# Fitting a nanobody to a NIPSNAP domain

A surface that mixes greasy side chains with charged ones poses a chemical problem. A binder gains by shielding the nonpolar parts from water, but any polar group it covers along the way needs a new hydrogen-bond partner. Our target, a NIPSNAP domain-containing protein from Bacteroidota, offers just such a surface, and our binder is a 123-residue nanobody.

Target sequence: MYIVRDIFQLKFGMFKEAIAAMRKASKHNLLPSQQFTILSDFTGDAYRLVLESNYSSLAEFEHFLTHGMADPKWQEFYGEFKNYIVSSHREIMKRHDVS

Starting nanobody: QVQLVESGGGLVQAGGSLRLSCAASESILRLLEMGWFRQAPGPEREFVATIMVLWGSTYYRNSVKGRFTISRDNAKNTVYLQMNNMKPEDTAVYYCAARGNDFEALFSGFDYWGQGTQVTVSS

Here is the predicted structure of the unmutated complex.
Amino acid sequence: MYIVRDIFQLKFGMFKEAIAAMRKASKHNLLPSQQFTILSDFTGDAYRLVLESNYSSLAEFEHFLTHGMADPKWQEFYGEFKNYIVSSHREIMKRHDVS
Amino acid sequence: QVQLVESGGGLVQAGGSLRLSCAASESILRLLEMGWFRQAPGPEREFVATIMVLWGSTYYRNSVKGRFTISRDNAKNTVYLQMNNMKPEDTAVYYCAARGNDFEALFSGFDYWGQGTQVTVSS
Repeated sequence: MYIVRDIFQLKFGMFKEAIAAMRKASKHNLLPSQQFTILSDFTGDAYRLVLESNYSSLAEFEHFLTHGMADPKWQEFYGEFKNYIVSSHREIMKRHDVS
Repeated sequence: QVQLVESGGGLVQAGGSLRLSCAASESILRLLEMGWFRQAPGPEREFVATIMVLWGSTYYRNSVKGRFTISRDNAKNTVYLQMNNMKPEDTAVYYCAARGNDFEALFSGFDYWGQGTQVTVSS
């Protein structure tokens, strides 16, 4: 199990707009994985939005890189969304079951 | 901005070998994918081979499988294309390309390109 976190630093005051854009993208199946979570700071630096996507394998993630962005609505979504963010970065993590 | 510089092109006899190198100006560990595309005389630049630089998965155009091998040297920030058993149809300008490891790169594809290196295979 692999977890891809896209961590967005939002512009001050743009949280509601960023969430609304993400909600629309989810409804149109524009997000990278069908298994995702959207997180924000409960405590911490504030104005971070985290998209956490789950993949059963790296091959599944690689397949999305080649096929997931054909929809013209993705350009519309990202063109709007990028106006709400200052910066982003990605972390790729491997899940270890330790139970 | 990542800059990519190709080297190793030239003239080779059919059945011969060449090794292309692509040096990146920054650590390739900040990238997701690097690879090679080529353009012969004609309208389209075609995929040759790519590598997921962080974990090593490779992809090849069917016509080069078994003849070409892509590899990486993370310490040198370099990706290589070993081209064996070369054929006249491999004659082209070969371009190194890279994709960033960020959300925007999912849409934009390969954002960074080298200036190209000529490979000519004589009969």

All structures and binding changes here are the predictions of a computational model, not laboratory observations. Residues are numbered sequentially along each chain, not by an antibody scheme.

At the start, the nanobody's CDR1 and CDR2 loops lie against the target helix bearing Leu58, Phe61 and Glu62. CDR3 reaches aromatic residues such as Trp74 and Tyr78, along with Arg90 on a strand. Each variant is compared with the baseline, the best design so far. Mutations are always in the nanobody.

## Leu106Tyr

Leu106, in CDR3, rests against the target's Phe64 and Leu65. Provided Leu106Tyr is present, the binder's predicted hold on the target stays about the same, so the baseline is unchanged.

Tyrosine keeps both neighbors, adds the target's Pro32, Phe61 and Arg90, and hydrogen-bonds to its Tyr55. The cost of fitting and desolvating the ring may cancel these gains.

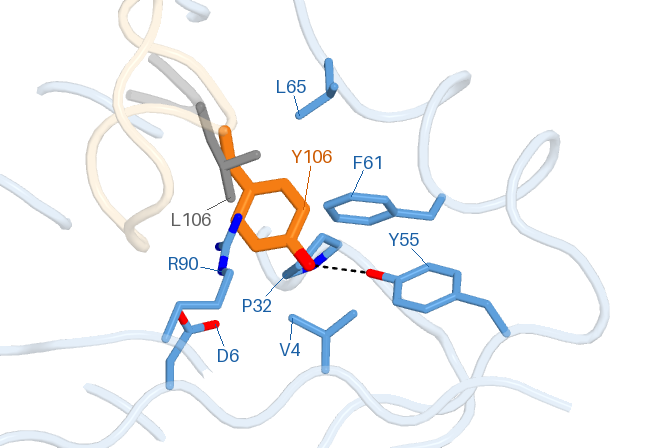
Leu106Tyr near the target's Pro32, Phe61, Leu65 and Arg90, with the old side chain in gray, the new one in orange and target residues in blue. Here and below, any dashes link polar atoms that lie close in one sampled model; only those that persist from model to model count as bonds in the text.

## Glu104Gly

Glu104, in CDR3, leans on the target's Tyr78. Carrying Glu104Gly, the binder is predicted to attach less firmly.

The model cannot place this variant reliably. Glycine removes the side chain that covers the ring and makes the backbone more flexible, and either could be costly.

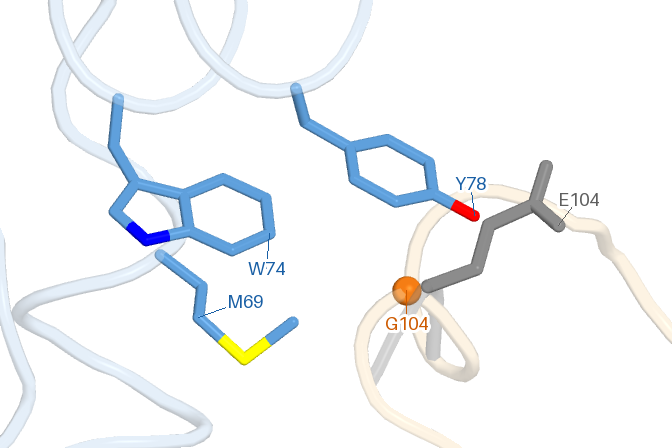
Glu104Gly with the target's Met69, Trp74 and Tyr78.

## Asn101Leu and Phe103Tyr

In CDR3, Asn101 touches the target's Arg90, while Phe103 sits in a largely nonpolar pocket formed by its Asp6, Phe8, Pro32, Leu51, Trp74, Phe77 and Tyr78. With both mutations, predicted binding weakens sharply.

No dependable binding arrangement emerges. Leucine puts a hydrocarbon beside a charge, and tyrosine may bury a hydroxyl, but we cannot apportion the blame.

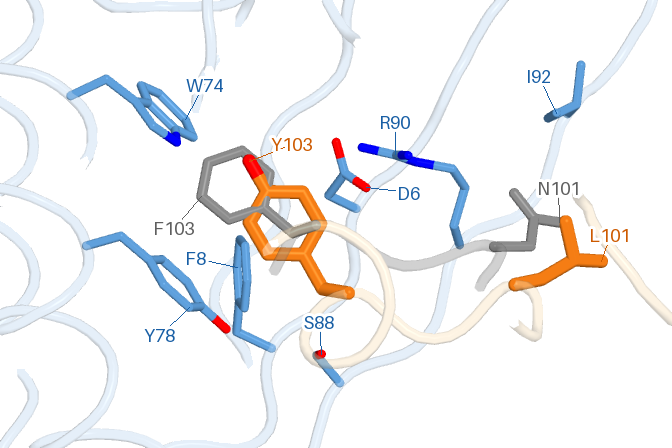
Phe103Tyr and Asn101Leu with the target's Asp6, Phe8, Trp74, Tyr78 and Arg90.

## Ser57Gly and Phe107Tyr

Ser57, in CDR2, hydrogen-bonds to the target's Glu62, and Phe107, in CDR3, contacts its Met69 and Trp74. One would expect this variant to bind far more weakly than the baseline.

Its position on the target is uncertain. The pair removes a hydroxyl from a carboxylate partner and adds one in nonpolar surroundings, so either could be responsible.

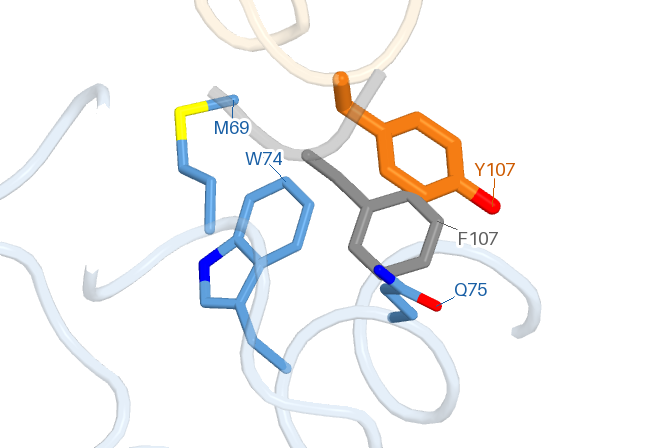
Phe107Tyr with the target's Met69, Trp74 and Gln75.

## Asp102Thr and Leu106Ile

Asp102, in CDR3, only grazes the target's Asp6 and Arg90, and Leu106 still lies against its Phe64 and Leu65. Consider this pair, which improves predicted binding and becomes the baseline.

The backbone of Thr102 hydrogen-bonds to Arg90. Ile106 adds contacts with the target's Pro32 and Arg90, and forms a backbone-to-backbone hydrogen bond with its Thr66. The loop may be better seated, and removing a negative charge near Asp6 may help, though neither mutation is tested alone.

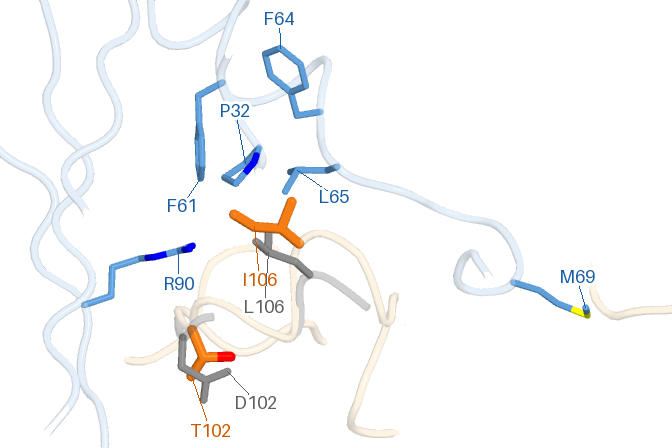
Leu106Ile and Asp102Thr with the target's Pro32, Phe64, Leu65 and Arg90.

## Trp55Phe and Phe103Trp

Trp55, in CDR2, covers the target's Leu58, Phe61, Glu62 and Ile92 and hydrogen-bonds to Glu62. Phe103 occupies its pocket, now touching Asp6, Phe8, Leu51, Phe77 and Tyr78. With these rings exchanged, the binder is modelled to bind far more loosely.

The complex cannot be modelled with confidence. Phenylalanine lacks the indole NH donor at 55, and tryptophan may be too large at 103.

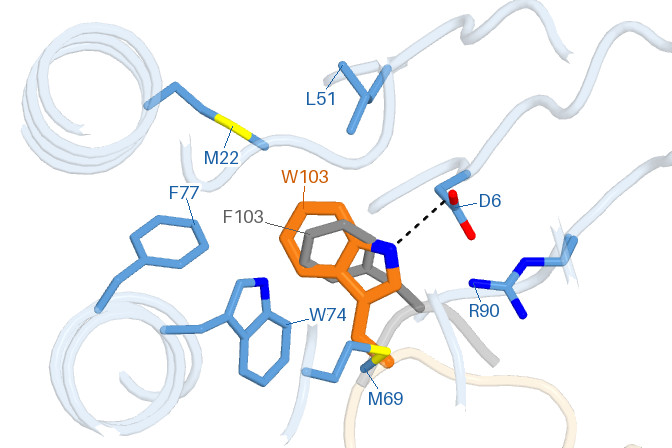
Phe103Trp with the target's Asp6, Leu51, Trp74 and Phe77.

## Met52Lys and Ile106Gln

Met52, in CDR2, lies across the target's Glu62 and Leu65. Ile106 touches its Pro32, Phe64, Leu65 and Arg90 and pairs with the Thr66 backbone. Provided both mutations are present, the predicted hold loosens greatly.

There is no trustworthy structure to inspect. Lysine might seem a natural partner for Glu62, but its charge could end up against Leu65. Glutamine's own effect remains unknown.

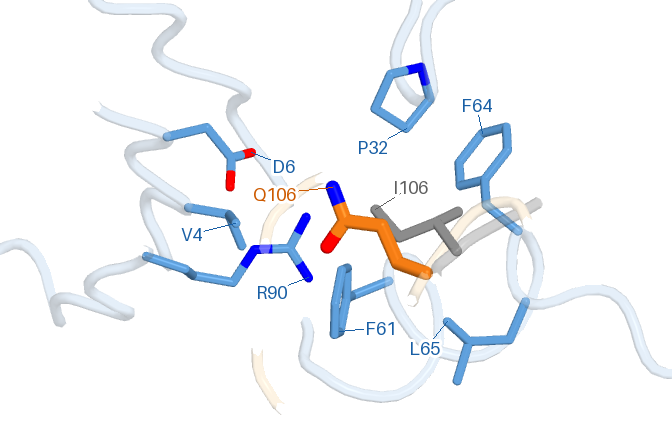
Ile106Gln, with the variant laid onto the earlier design's pose, near the target's Pro32, Phe64, Leu65 and Arg90.

## Ser57Thr and Asn101Tyr

Ser57 bonds to the target's Glu62, and Asn101 contacts its Arg90. Carrying Ser57Thr and Asn101Tyr, the binder is expected to attach much less firmly.

The model finds no convincing fit. Threonine keeps a hydroxyl but adds a methyl branch, and tyrosine is much bulkier than asparagine, so crowding at either site is plausible.

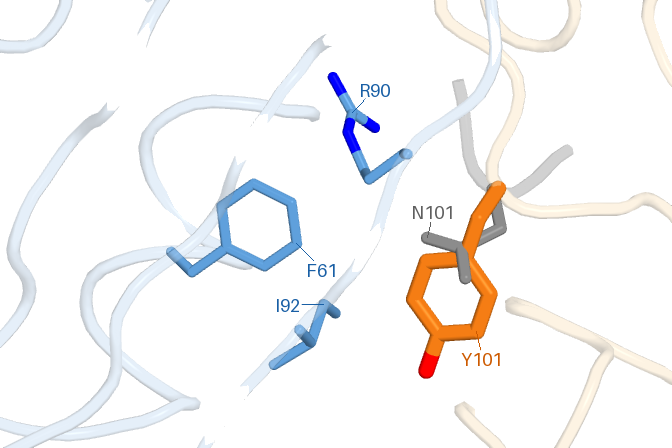
Asn101Tyr with the target's Phe61, Arg90 and Ile92.

## Ser57Asp and Phe107Gly

Ser57 donates its hydrogen bond to the target's Glu62, and in this baseline Phe107 touches the target's Pro32 and Trp74. With the two mutations, computed binding falls steeply.

The binding mode is unresolved. Aspartate would bring a like charge toward Glu62, while glycine removes an entire ring. Both are reasonable suspects.

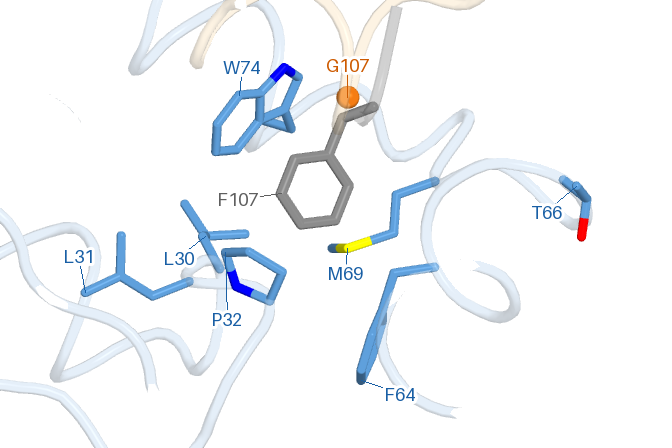
Phe107Gly with the target's Leu31, Pro32, Met69 and Trp74.

## Ile106Val

Ile106 contacts the target's Pro32, Phe64, Leu65 and Arg90, and its backbone bonds to Thr66. One would expect the Ile106Val variant to bind more weakly than the baseline.

Valine touches only Leu65, and the Thr66 bond disappears. The binder's Arg99 gains a hydrogen bond to the Leu65 backbone, apparently without making up the loss. One methylene fewer seems enough to alter how the loop sits.

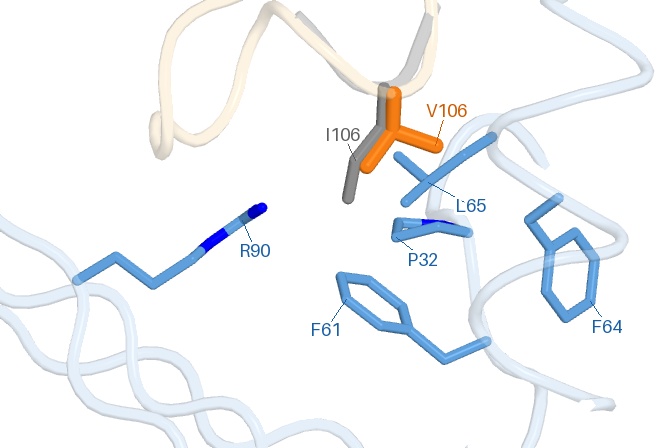
Ile106Val with the target's Pro32, Phe64, Leu65 and Arg90.

## Ser108Arg

Ser108, in CDR3, just brushes the target's Thr66 and Ala70. Consider Ser108Arg, which worsens predicted binding.

Arginine finds no lasting partner, the nanobody shifts on the target, and its Trp55 loses contact with the target's Ile92. A residue at the rim can apparently influence distant contacts, though the route is unclear.

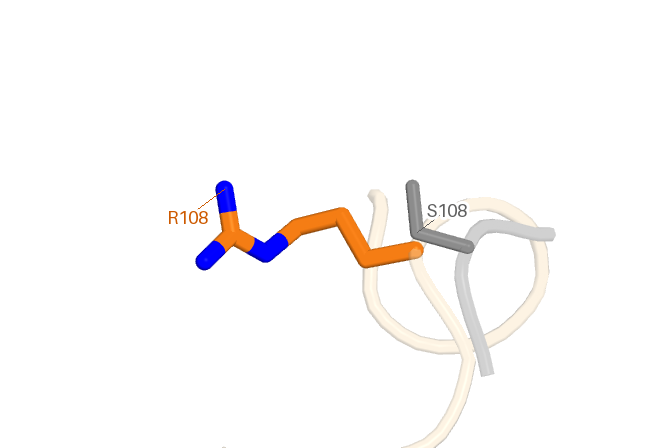
Ser108Arg, with the old binder laid onto the new pose and no target residue close enough to be drawn.

## Tyr59Pro

Tyr59, in CDR2, both rests on the target's Glu62 and hydrogen-bonds to it. As for Tyr59Pro, it is predicted to bind the target more loosely.

Proline makes no stable contact with the target. Losing the ring and its hydroxyl is the simplest explanation, although proline may also strain the backbone.

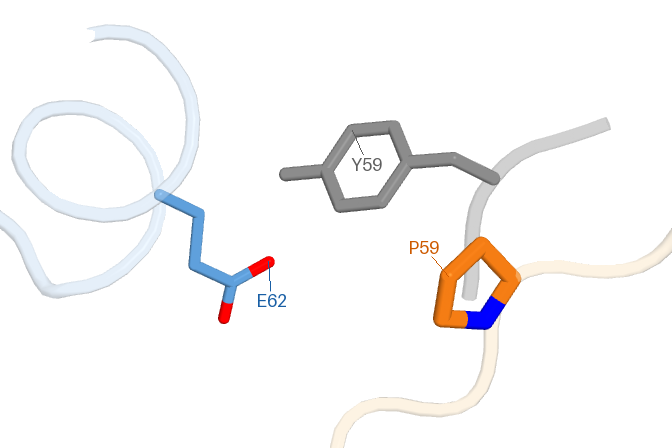
Tyr59Pro with the target's Glu62.

## Asn101Gln

Asn101 lies against the target's Arg90. Provided Asn101Gln is present, the binder's predicted hold loosens considerably.

The model cannot settle on a placement, so the contacts offer no explanation. Since the amide is retained, the extra length is the likely difficulty.

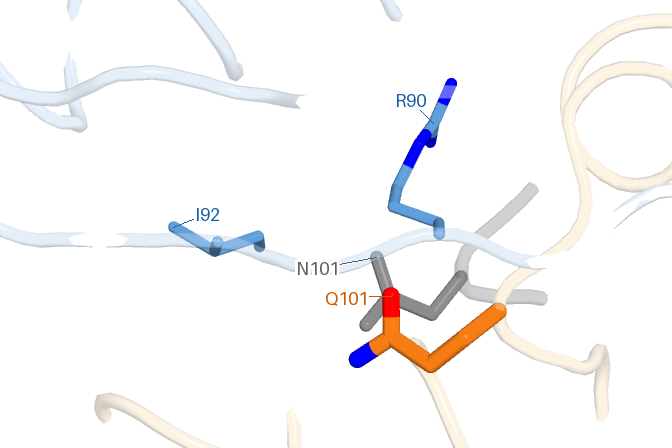
Asn101Gln with the target's Arg90 and Ile92.

## Ile106Asn

Ile106 provides nonpolar contact with the target's Pro32, Phe64, Leu65 and Arg90, plus the backbone bond to Thr66. Carrying Ile106Asn, the binder is predicted to attach far more firmly, and this variant becomes the baseline.

Asn106 keeps the Leu65 contact and the Thr66 bond, gives up the other packing, and hydrogen-bonds to Arg90. The binder's Asn101 now bonds to Arg90 too. An arginine has several hydrogen-bond donors, and satisfying them with amide oxygens is probably worth more here than the lost hydrophobic surface.

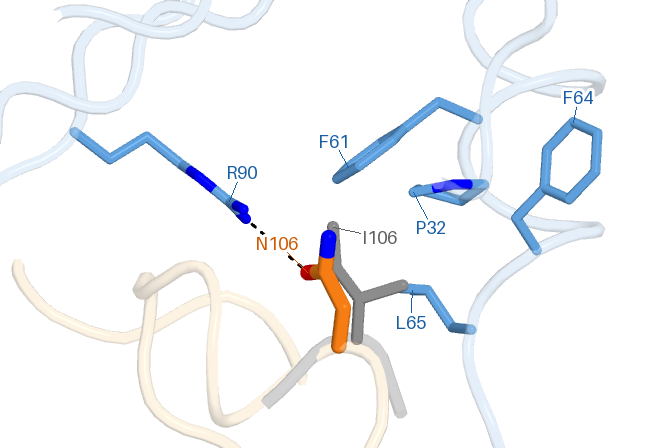
Ile106Asn with the target's Pro32, Phe64, Leu65 and Arg90.

## Asn106Met

Asn106 touches the target's Leu65 and bonds to its Arg90 and Thr66 backbone. With Asn106Met, predicted binding weakens greatly.

Methionine reaches the target's Pro32, Phe64, Leu65 and Arg90 but makes neither hydrogen bond. Elsewhere, the binder's Asn101 loses its bond to Arg90, Arg99 its bond to the Thr66 backbone, and Phe107 its contact with Pro32. This suggests that Asn106 organizes a network spanning much of CDR3.

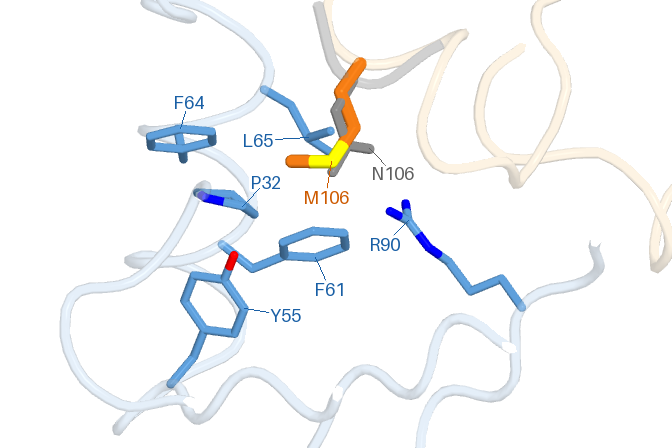
Asn106Met with the target's Pro32, Phe64, Leu65 and Arg90.

## Trp55Asp

Trp55 spans the target's Leu58, Phe61, Glu62 and Ile92 and donates a hydrogen bond to Glu62. One would expect the Trp55Asp variant to bind far more weakly than the baseline.

Aspartate retains only Leu58, and the nanobody moves. Its Leu32 and Met52 leave the target's Leu65, Ser57 loses Glu62, and Glu33 presses against that like-charged residue. A new contact between Tyr59 and the target's Ala59 evidently does not compensate. The indole probably anchors this side of the interface.

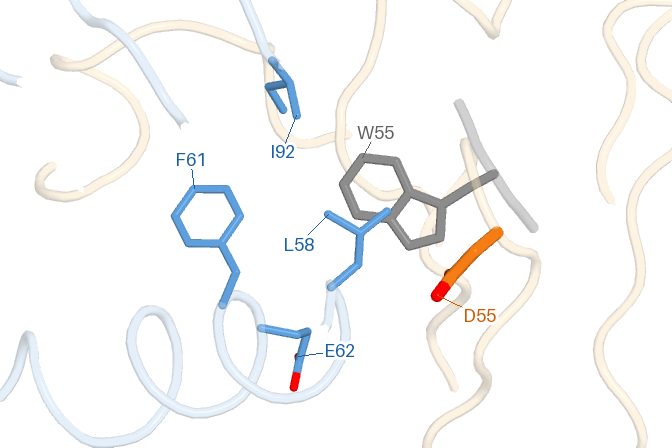
Trp55Asp with the target's Leu58, Phe61, Glu62 and Ile92.

## Asn101Gln alongside Asn106

In the present baseline, Asn101 both touches the target's Arg90 and hydrogen-bonds to it. Consider Asn101Gln in this setting, where it worsens predicted binding.

Gln101 still touches Arg90, but the hydrogen bond is gone. The longer side chain probably carries the amide out of position, consistent with the earlier result for this mutation.

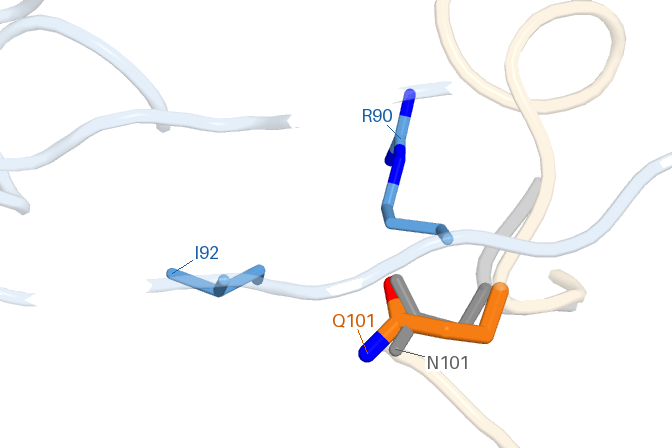
Asn101Gln with the target's Arg90 and Ile92.

## The resulting design

The best design carries Asp102Thr and Leu106Asn, the latter reached by way of isoleucine. It is predicted to bind far better than the starting nanobody, and its interface is modelled with confidence.

Final nanobody: QVQLVESGGGLVQAGGSLRLSCAASESILRLLEMGWFRQAPGPEREFVATIMVLWGSTYYRNSVKGRFTISRDNAKNTVYLQMNNMKPEDTAVYYCAARGNTFEANFSGFDYWGQGTQVTVSS

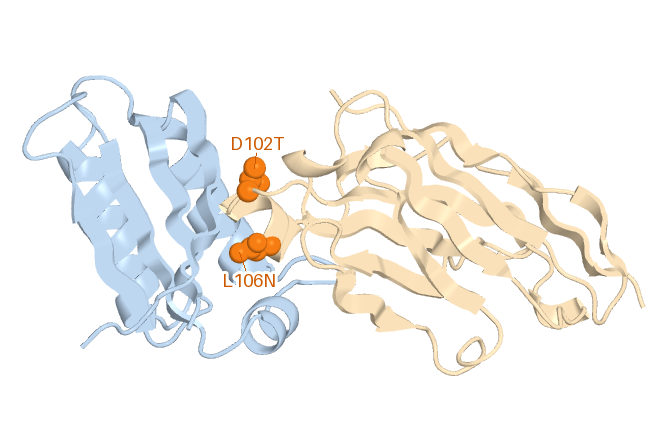
The whole final complex, with the target in pale blue, the binder in pale orange and the side chains that differ from the start as orange spheres.

## What this target wants from a binder

Around the target's Arg90, the predictions favor short, neutral amides at binder positions 101 and 106, with a backbone hydrogen bond from Thr102. The target's Thr66 backbone pairs with Asn106 and the binder's Arg99. At 106, these bonds appear to matter more than broad packing.

On the helix bearing Glu62, the predictions favor tryptophan at binder position 55, with Ser57 and Tyr59 as further donors to the carboxylate. The binder's Leu32 and Met52 cover the target's Leu65.

In the aromatic region, the favored design keeps Phe103 in the pocket, Glu104 against the target's Tyr78, and Phe107 against its Pro32 and Trp74. The evidence for Met52, Ser57, Phe103 and Phe107 is less direct, because each is changed only alongside another residue.

The predictions argue against an acid at 55, proline at 59, a longer amide at 101, glycine at 104, arginine at 108, and a hydrophobic replacement for Asn106.